# An antibody against the helix and loops of a UPF0235 protein

The surface this antibody covered was built around one face of a helix, where small alanines and a leucine lay between a lysine and an arginine. A loop and a short strand bordered it on one side, and a turn containing a proline lay at the far end of the helix. The target was the UPF0235 protein J0J09_11950 from Alphaproteobacteria, possibly just one domain of it.

Target sequence: MKPAFELRPGGVRLHIRATPNAGLDRIDGFETRDDGAAVLRVRVSAVPDKGKANAALIALLARTLGVPKSAITLVAGETARFKTLEIAGDPATLADALAHLG

Starting antibody, heavy and light variable domains: VH: QVQLVQSGAEVKKPGASVKVSCKASGYTFTSHFMQWVRQAPGQGLEWMGEIIPNNGDTEYTENFKDRVTMTRDTSTSTVYMELSSLRSEDTAVYYCARFEVRGYRIIGMDVWGQGTLVTVSS VL: DIQMTQSPSSLSASVGDRVTITCGASENVLNWFNWYQQKPGKAPKLLIYGASNLLDGVPSRFSGSGSGTDFTLTISSLQPEDFATYYCQNTLDDPLTFGQGTKVEIK

Predicted starting complex, target first:
């Protein structure tokens, strides 16, 4: 069983499913996938400019979690929909903020 | 009911510093990022940076990073912007504004302070 | 930095006119884009967020459209209280730059 986020030295690692969206970008909450892996669902624009789509994801999470944008780094995107972020900060504080997303 | 109230107008000489306060009321102070924007007479709006009231983290634009310091006092629900080494081109109205996120969606600067005129003259 | 360029820089119009203001971004901002209204001596007021969403309490004569790099604010029937300066803003990337403003004046 894979959790949606994991504590690391100096922060957390967060697993995201990006869902295409024609409206405003938003966080939808956690889901468990068919393979048992948990992810945070985020609605983002399905755009060809992947750098700008990642910027939007980072900006949304930063303002929602109360961290600066510079604290969030995209470290893996195995597919267009599944991404892994590292978020710098106090791990316990970040875990608490993430657990309250819903 | 949500309100941002700023400190009064200031007159400063070149080389001095100014510290503008912005007191928040009517909402949970630590739930929103606070922005600072300035406007020189007859000019447009210039975003200076932001502070995260919960932990005090800041982001400044390149133009101001060496001269601006933003701080907050959670016990009084107040943010401060201090600009040092003042020049005549720093004459402006300085605004604080909160950045709203609603339902985990980005809105924007929905509530602004009334503005603080800072005049830099010799 | 993303540059926001408004057109026109000023215009004169009469009550009842349809007014259109454009804003171009130097880079793609998706729909992370806002419009503000500012009257003399007052702080700016958020009108439209996410390119096309009216903030609660904003009259329905205001509308926004566009995405990416080209955005438009429309006032369908100009009212006396709409004579103001209008600013666009990028909300995607820091710095959260504003356009230079468009002043709407009485003809």
């Amino acid at each position: 069983m894979k959790p949606a986020f994991e504590l690391r030295p100096g922060g957390v690692r967060l697993h995201i499913r990006a869902t295409p969206n024609a409206g405003l970008d938003r966080i939808d909450g956690f889901e468990t996938r068919d393979d048992g892996a948990a992810v945070l669902r985020v609605r983002v624009s399905a755009v060809p400019d992947k750098g700008k789509a990642n910027a939007a994801l980072i900006a949304l999470l930063a303002r929602t979690l109360g961290v600066p944008k510079s604290a969030i780094t995209l470290v893996a995107g195995e597919t267009a929909r599944f991404k892994t972020l590292e978020i710098a900060g106090d791990p316990a504080t970040l875990a608490d903020a993430l657990a309250h997303l819903g | 009911q949500v309100q941002l109230v700023q400190s009064g107008a200031e007159v400063k000489k070149p080389g001095a510093s100014v510290k503008v306060s912005c007191k928040a009321s009517g909402y949970t102070f630590t739930s929103h990022f606070m922005q600072w924007v300035r406007q020189a007479p007859g000019q447009g709006l210039e975003w200076m940076g932001e502070i995260i009231p919960n932990n005090g983290d800041t982001e400044y634009t390149e133009n101001f990073k060496d001269r601006v310091t933003m701080t907050r006092d959670t016990s009084t629900s107040t943010v401060y912007m201090e600009l040092s080494s003042l020049r005549s081109e720093d004459t402006a109205v300085y605004y604080c504004a909160r950045f709203e996120v609603r339902g985990y969606r980005i809105i924007g600067m929905d509530v602004w302070g009334q503005g603080t005129l800072v005049t830099v003259s010799s | 930095d993303i540059q926001m360029t408004q057109s026109p820089s000023s215009l004169s119009a009469s009550v009842g006119d349809r007014v259109t203001i454009t804003c171009g971004a130097s880079e793609n901002v998706l729909n992370w884009f806002n419009w503000y209204q500012q009257k003399p001596g007052k702080a700016p007021k958020l009108l439209i967020y996410g390119a096309s969403n009216l903030l609660d309490g904003v009259p329905s004569r205001f509308s926004g459209s566009g995405s990416g790099t080209d955005f438009t604010l429309t006032i369908s029937s100009l009212q006396p209280e709409d004579f103001a300066t209008y600013y666009c803003q990028n909300t995607l990337d820091d710095p959260l730059t504003f356009g230079q403003g468009t002043k709407v004046e009485i003809k």

Every structure here was computed, and so was every verdict on whether a swap helped or hurt binding; nothing was measured. Residues are numbered sequentially along each chain, without a standard antibody scheme.

In the starting model, light Trp32 lay across target Ala56, Ala59 and Leu60 and hydrogen-bonded to target Asp25. Heavy Phe33, Glu50, Phe99 and Ile106 surrounded target Arg63, while acidic light chain residues paired with target Lys52 and Lys69. Each variant was built from the best design so far, the current lead, and compared with it.

## Along the helix and its flanks

Light L92T, in CDR-L3, came out far behind in the prediction. Leu92 had rested on target Ala56, with its backbone hydrogen-bonded to target Lys69. The variant had no reliable docked structure, so its contacts could not be read. Threonine is shorter, more polar and branched near the backbone, and it may have been a poor cover for the alanine's methyl group.

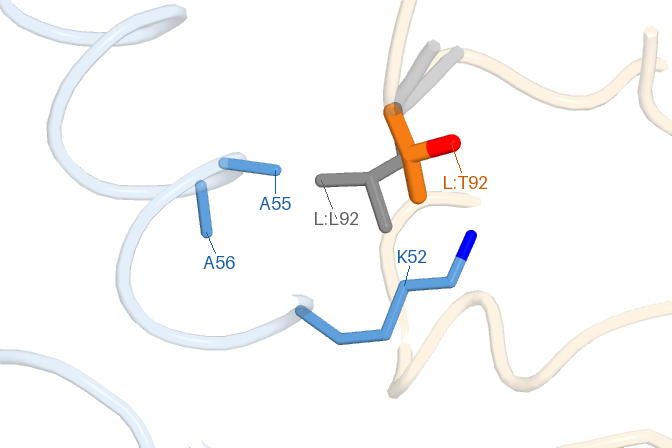
Light L92T laid onto the earlier design's pose near target Lys52, Ala55 and Ala56, with the old side chain gray, the new one orange and the target's residues blue. Only one of the repeated predictions is pictured each time, with dashes for its possible hydrogen bonds; the text goes by what most predictions agree on, which may be fewer bonds.

With heavy F99Y and light G50Y together, the modelled interaction got weaker. Heavy Tyr99 leaned on target Arg63 just as the phenylalanine had. In CDR-L2, light Gly50 had only grazed target Leu24, whereas the tyrosine pressed against Gly23 and Leu24. Meanwhile heavy Tyr104 lost its backbone hydrogen bond and packing with target Ile27, and heavy Arg105 came off target Arg26. Added bulk in one place may have displaced CDR-H3 in another.

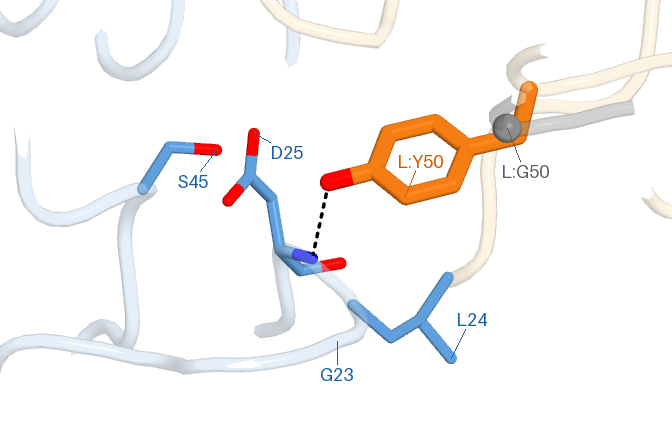
Light G50Y beside target Gly23, Leu24, Asp25 and Ser45.

Heavy F33Y with light G50R was far less likely to bind, by the model. Phe33, in CDR-H1, had sat against target Arg63 and Gly66, and here it gained a hydroxyl, while the glycine near target Leu24 became long and positively charged. No dependable pose emerged to show which swap mattered.

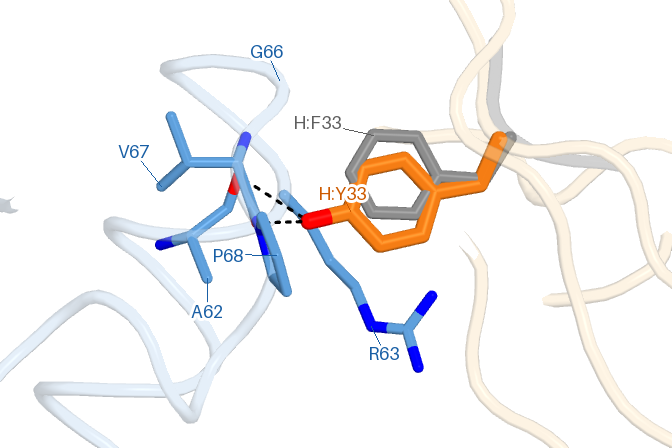
Heavy F33Y near target Arg63, Gly66, Val67 and Pro68.

The pairing of heavy F33L and heavy G103I also fell far behind in the prediction, with the placement of the antibody left uncertain. Leucine removed the flat ring beside target Arg63. Gly103, in CDR-H3, had only brushed target Arg26, but glycine allows backbone shapes that isoleucine resists, so either swap could have been costly.

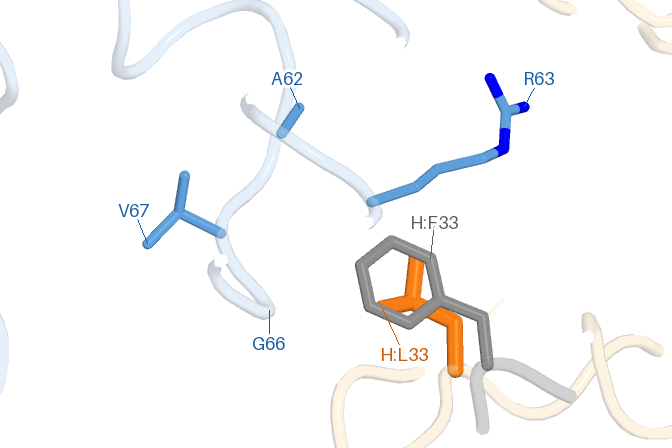
Heavy F33L beside target Ala62, Arg63, Gly66 and Val67.

For heavy F99M plus light G50T, the modelled interaction was much weaker. A flexible chain replaced the other ring against target Arg63, and a branched residue replaced the glycine by target Leu24. Aromatic rings often pair well with arginine, but with two swaps and no trustworthy structure, that explanation remained a guess.

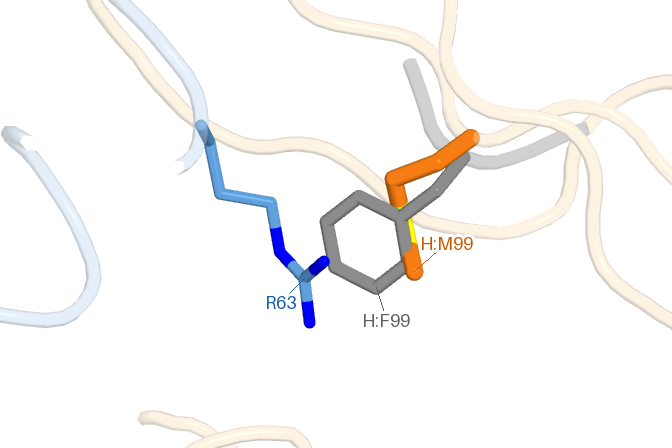
Heavy F99M next to target Arg63.

## CDR-H3 between strand and helix

Heavy Y104I with light D94E came out behind in the prediction. Tyr104 had touched target Ile27, Thr64 and Leu101. Isoleucine kept the packing and backbone hydrogen bond with Ile27, gave up the other two residues and met Arg26 instead. Light Glu94 held the aspartate's salt bridge to target Lys69 and also reached Arg63, and light Asn28 settled against target Lys52. These contacts did not clearly explain the decline, though an added salt bridge evidently guaranteed nothing.

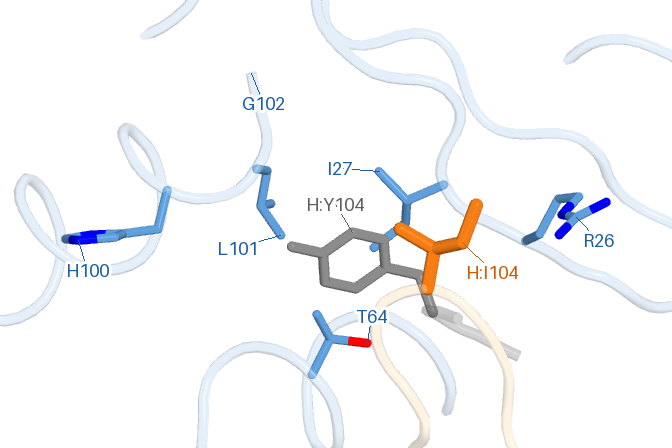
Heavy Y104I among target Arg26, Ile27, Thr64 and Leu101.

Combining heavy Q35N and heavy I106F made binding far less likely, by the model. Gln35 had been at the very edge of target Arg63, while Ile106 had sat directly against Leu60 and Arg63. The complex could not be placed with confidence. A phenyl ring may have been too large for that spot on the helix, although the shortened residue 35 could have contributed.

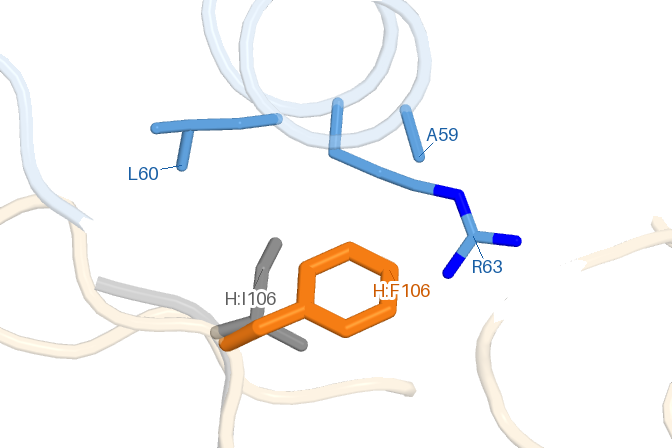
Heavy I106F facing target Ala59, Leu60 and Arg63.

Heavy I106R and light E27L together weakened the modelled interaction greatly, again without a settled pose. The arginine put a long, positive side chain where isoleucine had met target Leu60 and Arg63. The leucine removed the charge behind light Glu27's salt bridge to target Lys52. Both changes plausibly suited this basic helix poorly.

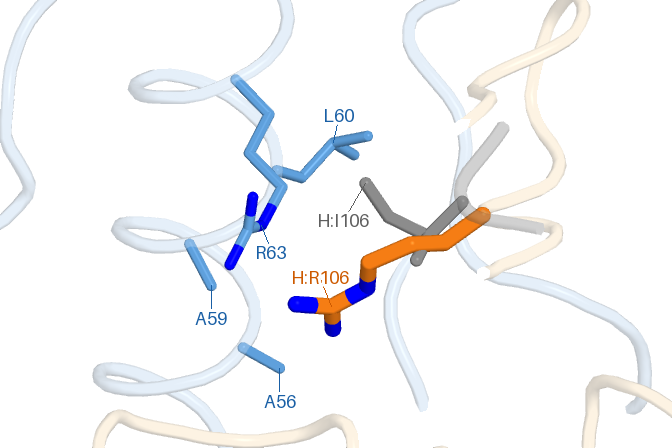
Heavy I106R laid onto the earlier design's pose near target Ala56, Ala59, Leu60 and Arg63.

Heavy Y104G with heavy R105Q came out ahead in the prediction and became the current lead. Glycine gave up all of the tyrosine's packing but kept the backbone hydrogen bond to target Ile27. Gln105 lay against target Leu24 and Arg26 as the arginine had, without holding a positive charge next to Arg26. Relief of that repulsion was a likely benefit, and a more flexible loop may have helped, but neither swap was tested alone.

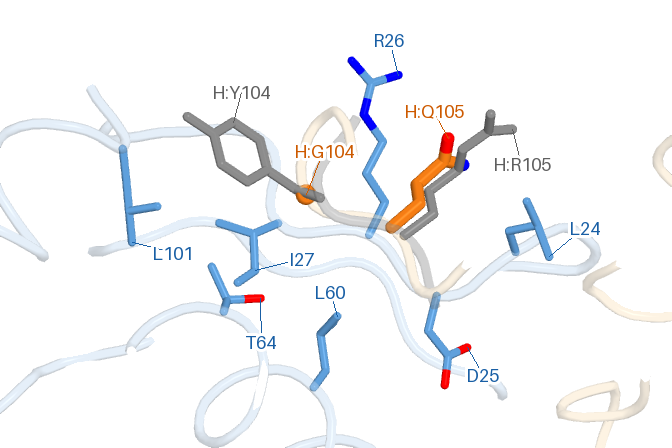
Heavy Y104G and R105Q near target Leu24, Arg26, Ile27, Thr64 and Leu101.

## Around target Leu24 and Arg63

On this new background, heavy F33L with light Y49P was much less likely to bind, by the model. The pair removed the ring against target Arg63 and Gly66, along with a framework tyrosine that had covered target Leu24. Proline could also have distorted the backbone leading into CDR-L2, though no reliable structure was available to show it.

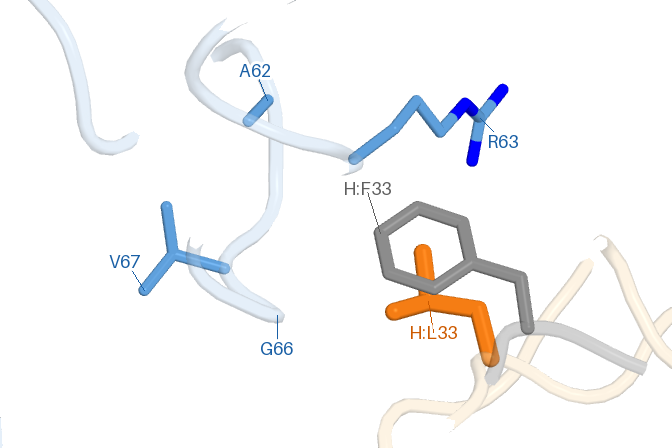
Heavy F33L near target Ala62, Arg63, Gly66 and Val67.

The prediction put light G50V plus light L92Q far behind and left the binding pose unresolved. Valine added bulk beside target Leu24, and glutamine placed a polar amide where leucine had covered target Ala56. The result agreed with the earlier threonine in suggesting a need for a nonpolar residue at 92, but here the valine might have been responsible too.

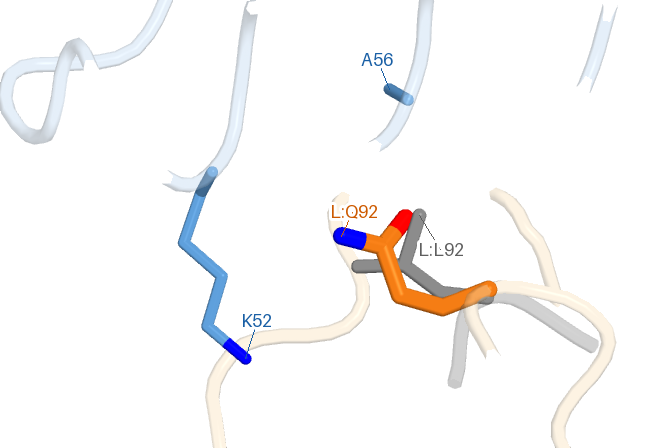
Light L92Q near target Lys52 and Ala56.

The modelled interaction weakened sharply with heavy F33R and light L30N. Arginine brought a like charge toward target Arg63, while asparagine replaced a CDR-L1 leucine that had nestled against target Val47 and Lys52. Each swap made a nonpolar contact polar, and without a credible pose their effects could not be separated.

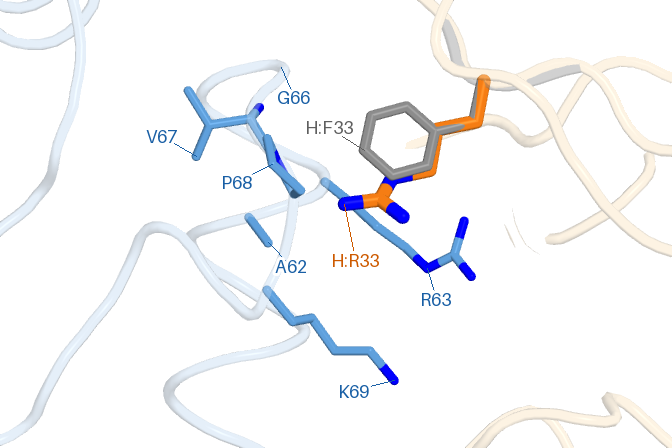
Heavy F33R laid onto the earlier design's pose near target Arg63, Gly66, Pro68 and Lys69.

Light G50F, on its own, came out behind in the prediction. The ring reached target Leu24 and Asp25, where glycine had made almost no contact. However, light Tyr49 lost its packing on target Leu24, light Trp32 its packing on Asp25, and heavy Gln105 its packing on Arg26. The phenylalanine seemed to compete with neighbours already serving this loop, a reading consistent with the setbacks in every variant that enlarged position 50.

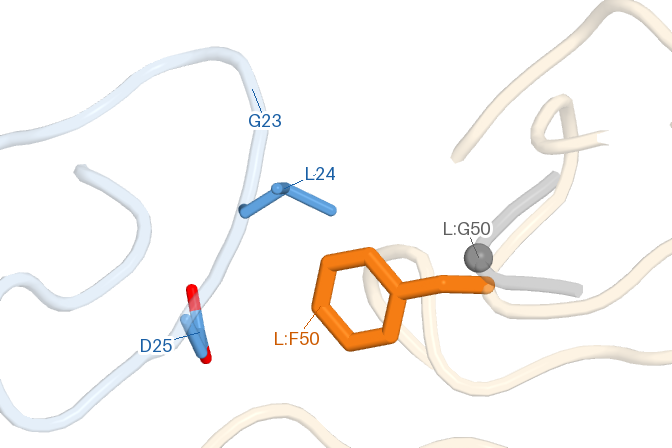
Light G50F against target Gly23, Leu24 and Asp25.

## Heavy position 106 and the helix face

Heavy I106A made the modelled interaction much stronger, and the variant took over as the current lead. Isoleucine had pressed on target Leu60 and Arg63, whereas alanine only skimmed those residues and Leu24. The gains appeared nearby. Heavy Gln105 hydrogen-bonded to the backbone of target Leu24, and light Asn31 bonded to the backbone of Ala22 and rested on Gly23, although light Asn53 let go of Leu24. The smaller side chain probably allowed the antibody to seat better against the target loop.

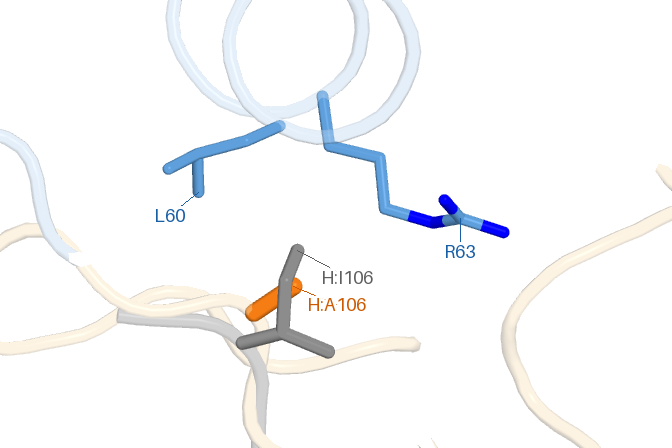
Heavy I106A facing target Leu60 and Arg63.

Heavy A106V was less likely to bind than the alanine lead, by the model. Valine restored packing on target Leu60, light Asn53 returned to target Leu24, and light Asp94 formed a salt bridge with target Arg63. Yet the new loop contacts of heavy Gln105 and light Asn31 disappeared. Even this modest bulk seemed to act as a wedge, which also fitted the results with isoleucine, phenylalanine and arginine.

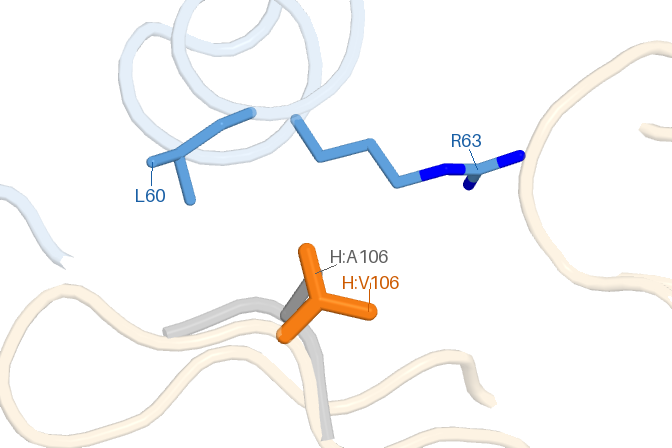
Heavy A106V facing target Leu60 and Arg63.

## The rim at target Pro68 and Lys69

Heavy N55S with light D94G moved ahead in the prediction and became the current lead. In CDR-H2, Asn55 had just brushed target Pro68. Serine made no lasting contact, but nearby heavy Asp57 came to rest on the proline. Light Gly94 gave up the salt bridge to target Lys69, and light Asp93 took it over, leaving target Lys52. One aspartate may have been enough here, though the contacts did not reveal which swap brought the gain.

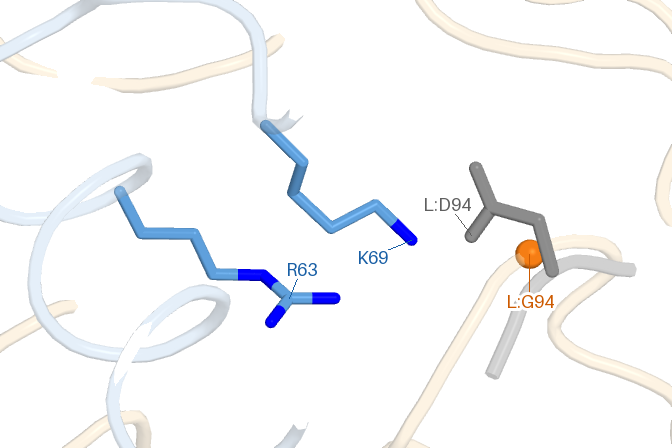
Light D94G near target Arg63 and Lys69.

## What the target wants from a binder

That design was the best overall, far ahead of the start in the prediction and with a confidently modelled interface. It carried heavy N55S, Y104G, R105Q and I106A, plus light D94G.

Final antibody: VH: QVQLVQSGAEVKKPGASVKVSCKASGYTFTSHFMQWVRQAPGQGLEWMGEIIPNSGDTEYTENFKDRVTMTRDTSTSTVYMELSSLRSEDTAVYYCARFEVRGGQAIGMDVWGQGTLVTVSS VL: DIQMTQSPSSLSASVGDRVTITCGASENVLNWFNWYQQKPGKAPKLLIYGASNLLDGVPSRFSGSGSGTDFTLTISSLQPEDFATYYCQNTLDGPLTFGQGTKVEIK

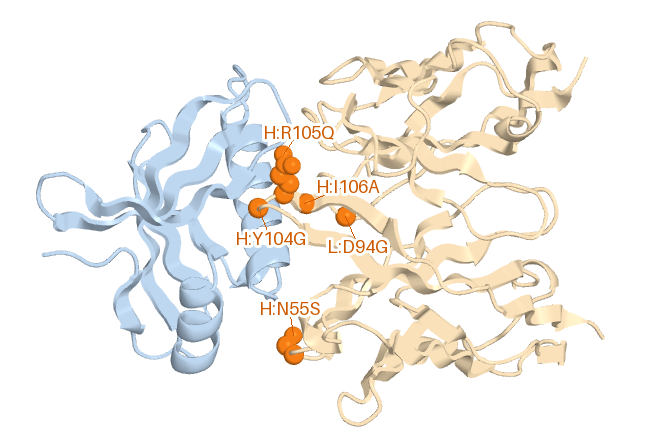
The whole final complex, with the target pale blue, the binder pale orange and the side chains that differ from the start as orange spheres.

The predictions favored nonpolar cover for the helix. Light Trp32 spanned target Ala56, Ala59 and Leu60 and reached Leu24 and Asp25, light Leu92 covered Ala56, and light Leu30 met Val47 and Lys52. Heavy Phe33, Phe99 and Val101 flanked target Arg63. Every variant that replaced either phenylalanine fell behind, though always with a second swap present. Acidic residues at light 27 and 93 answered target Lys52 and Lys69.

Along the target's loop and strand, the predictions favored a slim CDR-H3. Heavy Gly103 and Gly104 used their backbones to hydrogen-bond with target Arg26 and Ile27, neutral Gln105 lay against Leu24 and Arg26, and Ala106 left room beside the helix.

By the model, the things to avoid were bulk at heavy 106 or light 50, polar replacements for light Leu92, and probably positive charge facing target Arg26 or Arg63. Extra packing or another salt bridge was a poor trade when it cost the contacts along target residues 22 to 27.